# An antibody Fv against 6-carboxy-5,6,7,8-tetrahydropterin synthase

The target was this enzyme from Caldilineae, or possibly one domain of it: MYTLAIRRSFIAQRLPAAGGREGGLRSHHYLAEFMLEGEGLDSNGYLVDFEDLGVQVEAVIDAFRDQTLDEIDAFAGLHPSIELFSRILCQRLDDLLYAPNVAAISIKLWEDEQAWAAYDLERA

The starting Fv: VH: EVQLQQSGAELVKAGASVKLSCPASGLSITDFGMHWVKQRPEQGLEWIGRIDPLAGDIKFDPKFQGKATITADTSSNTAYLQLSSLTSEDTAVYYCARFASGDEDYWGQGTTLTVSS VL: DIQMTQSSSSFSVSLGDRVTITCKATEDVYGFLAWYQQKPGSAPRLLISGASTLQTGVPSRFSGSGSGKDYTLSITSLQTEDVATYYCQQYFKPPRTFGGGTKLEIK

The two are predicted to dock like this:
């Protein structure tokens, strides 16, 4: 089983959760770490080409960078918690990634230095 | 089994109001947003809006502000669409739907509204 | 609002054809795009979400692709049961908007 990971950071804004403290829109500095796993390498010895992966990870993040997450309907009206956000980011990378040798994609998403959520996806 | 079993066909006079219902079974409407979609005869689909029944958050397509009111009753597990000041442009099939956020969609069978002059 | 335009309102097709339906957005929707099939008298059926993810129970002859503003639904080896109207929908930002629909008709 081969593993590789890539990290990107970005800023986005959201409102506090319902029932939390009152306040307006707040900026969050997110760190996304995607991890890919698989048993096969391509003819160049790569699980995935990092340059190609980097382009696709940036494309996933671009939808959210500098946006107000509460205005993005992909959250289907739910609060954009890091749990839900990690799932959406992971599923978007899975949608974009053409790599039949990758068996699993996971993410760890940080909204500050102390708090993170993860989502694990097995590819069919 | 999840079902969105919409109310039956309505024939209503122009200028009146109507309230369409979407009772849900097999899921709780507090767990997901409920959407409404309009389809006029021989025409496409138009998203009207949604409600998150737990938070009470409502979003509308601006075209339907003042025309449509979306509500929910969590105790009966039912979403509602009220249409006011009906005109012939309101003659359509109205769907309630639970759209996927990475899982399955569920759609009601549709309620046919006919607005008579 | 993000507007969705399907290039044709109808296609005349033959069984076994490869059919391609295109959908263009006025703004980037970042792959938050769905394709629906609707037959007369029925609610729309979700075929594809995330631009390319085929839903459970949908035949493998259906596929989706695209990015940015430009998206495509393809049907290989058209079957009689595929005669329907097809809609794209963006779900990136409200209001959720549908394309105008593309009706497939057998010639």
């Amino acid at each position: 089983m081969y593993t590789l990971a890539i990290r990107r950071s970005f800023i986005a804004q959201r409102l506090p959760a319902a029932g939390g403290r009152e306040g307006g829109l707040r900026s969050h500095h997110y760190l996304a770490e995607f991890m890919l796993e698989g048993e096969g390498l391509d003819s160049n010895g790569y699980l995935v080409d990092f340059e190609d992966l980097g382009v696709q990870v940036e494309a996933v993040i671009d939808a959210f960078r500098d946006q107000t997450l509460d205005e993005i309907d992909a959250f289907a009206g739910l609060h954009p918690s890091i749990e839900l956000f990690s799932r959406i980011l992971c599923q978007r990378l899975d949608d974009l990634l053409y790599a039949p040798n990758v068996a699993a994609i996971s993410i760890k998403l940080w909204e500050d230095e102390q708090a993170w959520a993860a989502y694990d996806l097995e590819r069919a | 089994e999840v079902q969105l079993q919409q109310s039956g066909a309505e024939l209503v006079k122009a200028g009146a109001s109507v309230k369409l219902s979407c009772p849900a079974s097999g899921l709780s409407i507090t767990d997901f947003g409920m959407h409404w979609v309009k389809q006029r005869p021989e025409q496409g689909l138009e998203w009207i809006g949604r409600i998150d029944p737990l938070a009470g958050d409502i979003k509308f397509d601006p075209k339907f502000q003042g025309k449509a009111t979306i509500t929910a009753d969590t105790s009966s597990n039912t979403a509602y669409l009220q249409l006011s000041s009906l005109t012939s442009e309101d003659t359509a099939v109205y769907y309630c739907a639970r759209f996927a956020s990475g899982d399955e969609d569920y759609w009601g069978q549709g309620t046919t509204l006919t607005v008579s002059s | 609002d993000i507007q969705m335009t399907q290039s044709s309102s109808s296609f005349s097709v033959s069984l076994g054809d490869r059919v391609t339906i295109t959908c263009k957005a006025t703004e980037d929707v970042y792959g938050f795009l769905a394709w629906y099939q609707q037959k007369p008298g029925s609610a729309p059926r979700l075929l594809i979400s995330g631009a390319s993810t085929l839903q459970t129970g949908v035949p493998s002859r259906f596929s989706g692709s695209g990015s940015g503003k430009d998206y495509t639904l393809s049907i290989t080896s058209l079957q009689t049961e595929d005669v329907a109207t097809y809609y794209c929908q963006q779900y990136f930002k409200p209001p959720r908007t549908f394309g105008g629909g593309t009706k497939l008709e057998i010639k």

Numbering runs sequentially along each chain. Antibody residues are marked heavy-chain or light-chain, and all others belong to the target. The structures and binding effects described here were computed, not measured.

The site combined helical residues, including A63, D73, A74, R87, R92 and D95, with loop residues such as Q67, I72 and G77. Heavy-chain R50 and light-chain R96 formed salt bridges with D73, while light-chain Y30, F32, Y91 and F92 supplied aromatic packing. Each candidate was compared with its parent, the best design up to that point.

## 1. Heavy-chain G102L and light-chain P94S

Together, these mutations were predicted to stabilize the complex. In CDR-H3, the glycine had only grazed Q91, whereas leucine packed against R87 and Q91 and hydrogen-bonded to R87 through its backbone. Heavy-chain D103 gained a salt bridge with R87, and heavy-chain S101 lost its backbone bond to that arginine. In CDR-L3, serine replaced proline's packing on D73 with a hydrogen bond, a natural match for a carboxylate. Either mutation could have contributed, and both were carried forward.

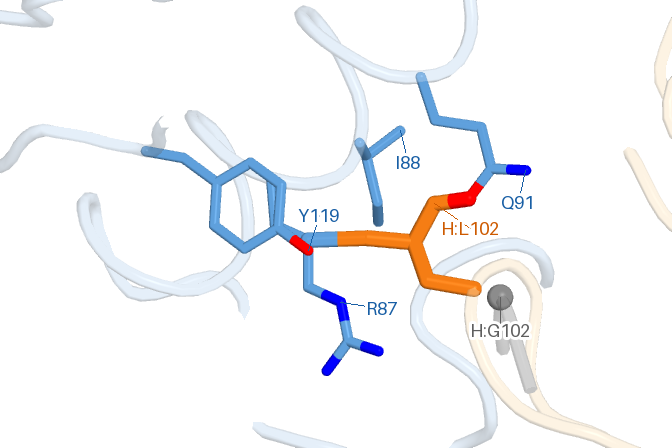
Heavy-chain G102L near R87, I88 and Q91, with the old side chain in gray, the new one in orange and target residues in blue. Here and below, any dashes link polar atoms that lie close in one sampled model; the text goes by what most predictions agree on, which may be fewer bonds.

## 2. Heavy-chain R50Q and D52W, light-chain S94N

This combination was predicted to diminish binding severely. No reliable bound structure emerged, so the new contacts could not be read. In the parent, heavy-chain R50 and light-chain S94 both engaged D73, and heavy-chain D52 lay lightly against G77 and L78. Losing the salt bridge or crowding that loop with tryptophan might explain the result. The parent was kept.

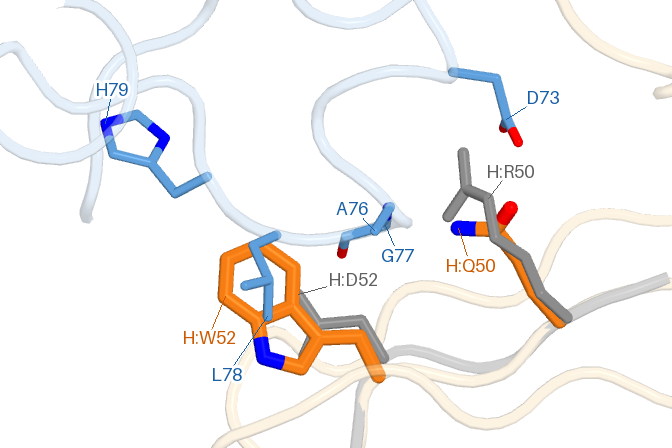
Heavy-chain D52W and R50Q near D73, G77 and L78, with the candidate overlaid on the parent's pose.

## 3. Heavy-chain L102I

Isomerizing this side chain was computed to be neutral. Isoleucine still packed on Q91 but lacked leucine's packing and backbone hydrogen bond with R87, suggesting that those contacts were dispensable. Leucine stayed.

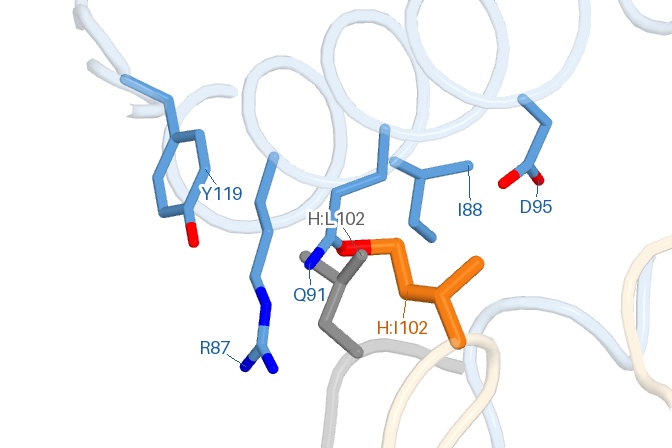
Heavy-chain L102I beside R87, I88 and Q91.

## 4. Light-chain F92Y

The mutation was predicted to boost binding. Tyrosine preserved this CDR-L3 residue's packing on A63 and I72 and its backbone-to-backbone bond with D73, and added a hydrogen bond to the backbone of A63. The hydroxyl probably gained a polar partner without disturbing the ring's fit. Although heavy-chain L102 lost its backbone bond to R87, the candidate became the parent.

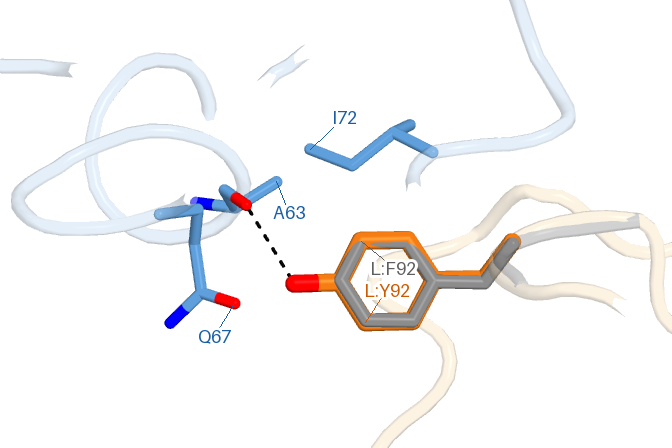
Light-chain F92Y with A63, Q67 and I72.

## 5. Heavy-chain G33M and L102Y, light-chain Y91D

These mutations were computed to be strongly unfavorable. In CDR-H1, methionine packed on A76 and G77, where glycine had scarcely reached the loop. Heavy-chain Y102 hydrogen-bonded to R87 and packed on it, but gave up I88 and Q91. Light-chain D91 lost the tyrosine's packing and backbone bond with A74, and brought a negative charge near D73, where repulsion was plausible. Heavy-chain R50 also lost hold of D73 and G77, and light-chain F32 of F64. No single cause was isolated, and none of the mutations was retained.

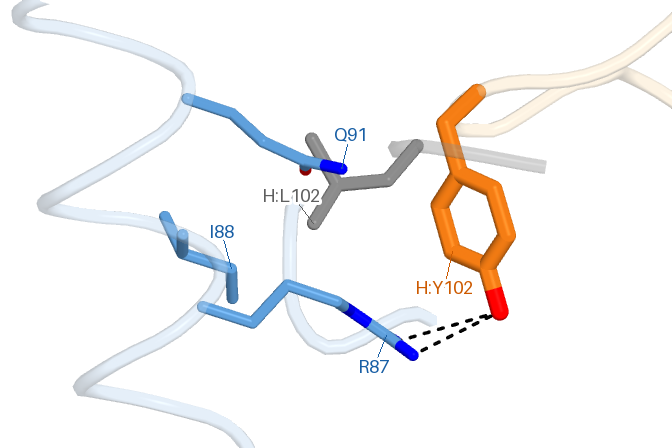
Heavy-chain L102Y next to R87, I88 and Q91.

## 6. Light-chain Y91S

On its own, this mutation was predicted to destabilize the complex greatly. Serine kept the backbone bond with A74 but no longer packed against it. Heavy-chain R50 lost its packing on G77, and light-chain R96 its hydrogen bond to the D73 backbone. The ring, also missing in the aspartate candidate, seemed both to cover A74 and to support neighboring contacts. Tyrosine remained.

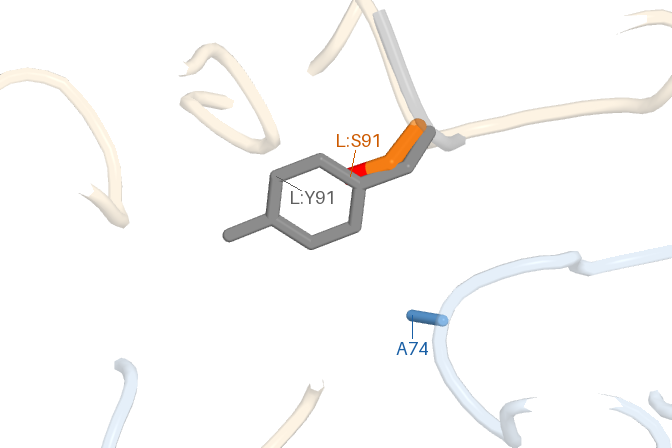
Light-chain Y91S opposite A74.

## 7. Light-chain Y92W

A large drop in binding was predicted for the bigger ring. Tryptophan kept the packing on A63 and I72 and the backbone bond with D73, and even reached F64. However, the hydrogen bond to A63 disappeared, as did the packing of light-chain Y30 on D62. Phenylalanine had managed without that bond, so the indole's bulk was probably part of the problem. The mutation was discarded.

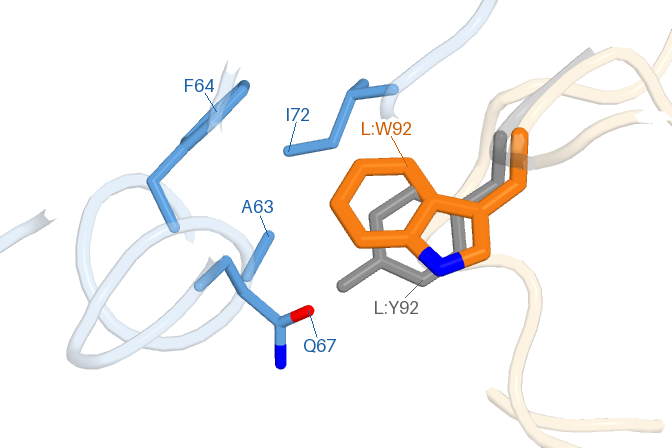
Light-chain Y92W among A63, F64, Q67 and I72.

## 8. Light-chain Y30L and F32S

This CDR-L1 pair was computed to be highly unfavorable. The candidate could not be placed on the target with confidence. In the parent, light-chain Y30 had packed on D62 and A63 and bonded to R92 through its backbone, while light-chain F32 lay against F64, A74, I88 and R92. Removing both rings probably left this largely nonpolar patch poorly covered, though their separate roles were unresolved. The parent stood.

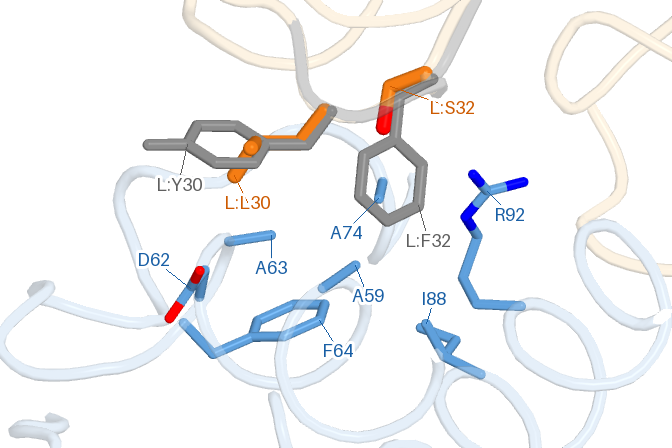
Light-chain F32S and Y30L near A63, F64, I88 and R92, with the candidate overlaid on the parent's pose.

## 9. Light-chain S52V

Predicted binding was essentially unchanged. In CDR-L2, serine had hydrogen-bonded to the backbone of D95, and valine packed on that residue instead. The exchange appeared to be an even one, and it was not adopted here.

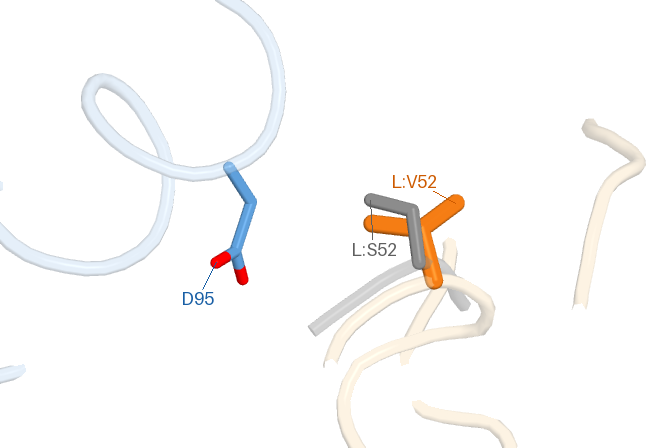
Light-chain S52V beside D95.

## 10. Heavy-chain G33P

Proline was predicted neither to stabilize nor to destabilize the complex. It packed on G77 and L78, where glycine had merely brushed A76 and L78, and heavy-chain L102 regained its backbone bond to R87. Why these additions brought no benefit was unclear. Glycine was kept.

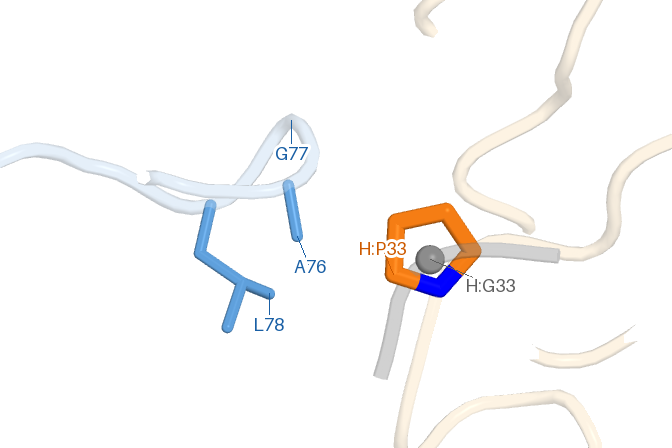
Heavy-chain G33P facing A76, G77 and L78.

## 11. Heavy-chain D52N, D57N and S101G

The net computed effect was negligible. In CDR-H2, heavy-chain N52 formed a hydrogen bond to the G77 backbone, which aspartate had hardly touched. Heavy-chain position 57 made no lasting contact in either form, and heavy-chain G101 lost the serine's bond to the A74 backbone. Gain and loss may have cancelled, and the parent was unchanged.

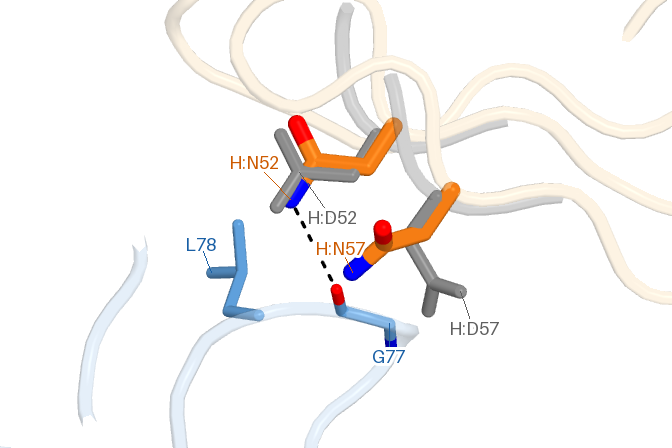
Heavy-chain D52N and D57N, shown with G77 and L78.

## 12. Heavy-chain D31L, light-chain S52R and Y92K

The set was predicted to diminish binding sharply. Heavy-chain position 31 only skimmed L78, before and after. Light-chain R52 kept the bond to the D95 backbone and added packing on D95 and L96. Light-chain K92 retained the hydrogen bonds with A63 and D73 and packed on A63, but lost I72. Light-chain K93 also lost its bond to Q67, while heavy-chain L102 recovered its backbone bond to R87. Replacing a ring with a flexible, charged chain was a plausible but unproven cause, and the candidate was dropped.

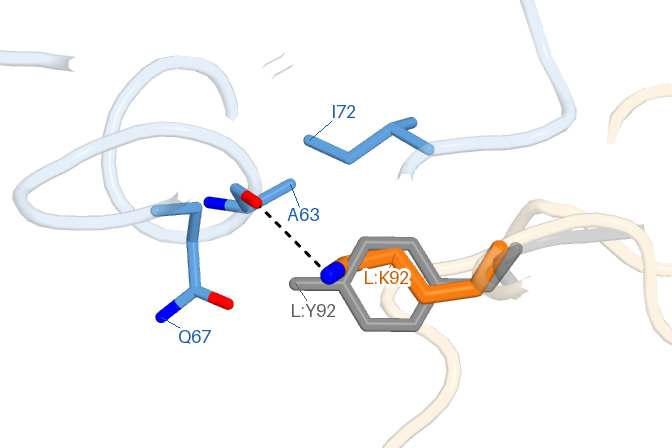
Light-chain Y92K with A63, Q67 and I72.

## 13. Heavy-chain D52N, light-chain S52V and T53S

This combination was computed to be favorable. Heavy-chain N52 packed on G77 and bonded to its backbone; unlike aspartate, an amide can donate a hydrogen bond to a carbonyl. Light-chain V52 again traded a hydrogen bond for packing on D95, and light-chain S53 preserved the threonine's bond to D95. Heavy-chain L102 shifted its packing from Q91 to L84 and regained the backbone bond to R87.

Valine alone had been neutral, and the asparagine now appeared with heavy-chain S101 intact, so the new G77 bond may have mattered. Its contribution was not isolated, however, and all three mutations were carried forward.

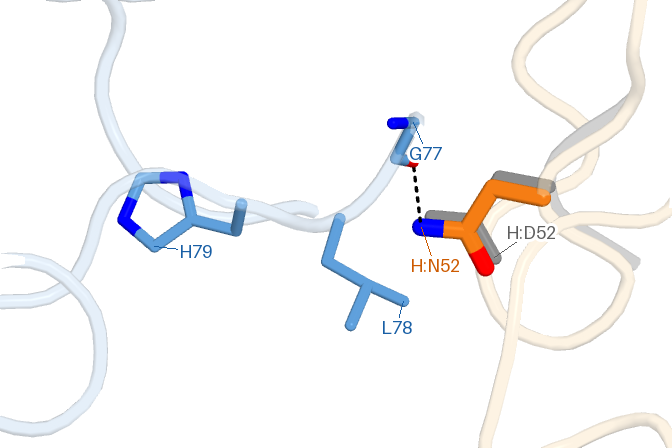
Heavy-chain D52N near G77, L78 and H79.

## 14. Light-chain K93M

This mutation made little difference to predicted binding. Methionine packed on E71 and I72 as lysine had, but lost the hydrogen bond to Q67. Heavy-chain L102 moved back from L84 to Q91 and lost its backbone bond to R87. A long side chain apparently sufficed without the charged tip. Lysine was retained.

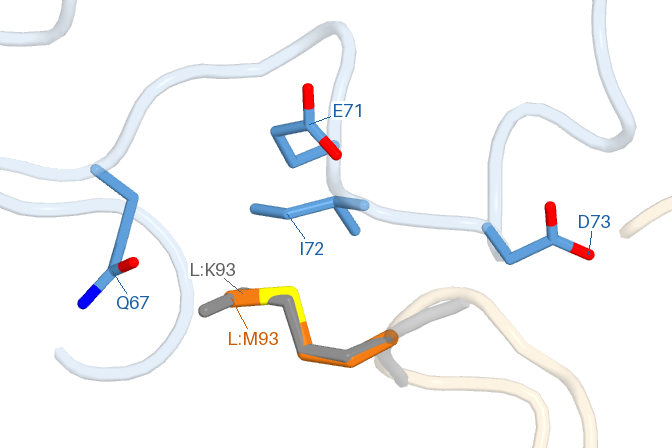
Light-chain K93M alongside Q67, E71, I72 and D73.

## What the predictions favored

Candidate 13 was the best design overall: VH: EVQLQQSGAELVKAGASVKLSCPASGLSITDFGMHWVKQRPEQGLEWIGRINPLAGDIKFDPKFQGKATITADTSSNTAYLQLSSLTSEDTAVYYCARFASLDEDYWGQGTTLTVSS VL: DIQMTQSSSSFSVSLGDRVTITCKATEDVYGFLAWYQQKPGSAPRLLISGAVSLQTGVPSRFSGSGSGKDYTLSITSLQTEDVATYYCQQYYKSPRTFGGGTKLEIK

It carried heavy-chain D52N and G102L and light-chain S52V, T53S, F92Y and P94S. Its interface was modelled with confidence, and it was predicted to bind far better than the starting Fv.

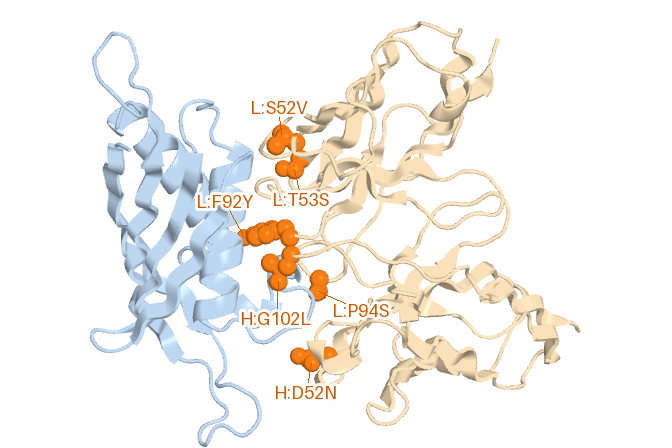
The final complex, with the target in pale blue, the Fv in pale orange and mutated side chains as orange spheres.

The predictions favored an aromatic light-chain core: Y30 and F32 over A63, F64, I88 and R92, Y91 against A74, and Y92 against A63 and I72, where tyrosine outperformed both phenylalanine and tryptophan. Around D73, the best design kept positive charges at heavy-chain R50 and light-chain R96, with a small hydrogen-bond donor at light-chain S94. It met R87 with an aliphatic residue at heavy-chain 102 and an acid at heavy-chain 103, and G77 with an amide at heavy-chain 52. Heavy-chain 33 and light-chain 52 and 93 tolerated some variation.

The predictions argued most clearly against shrinking light-chain Y91 or enlarging light-chain Y92. Combined mutations also cautioned against stripping the CDR-L1 rings, replacing core aromatics with charged residues, or disrupting the salt bridges to D73.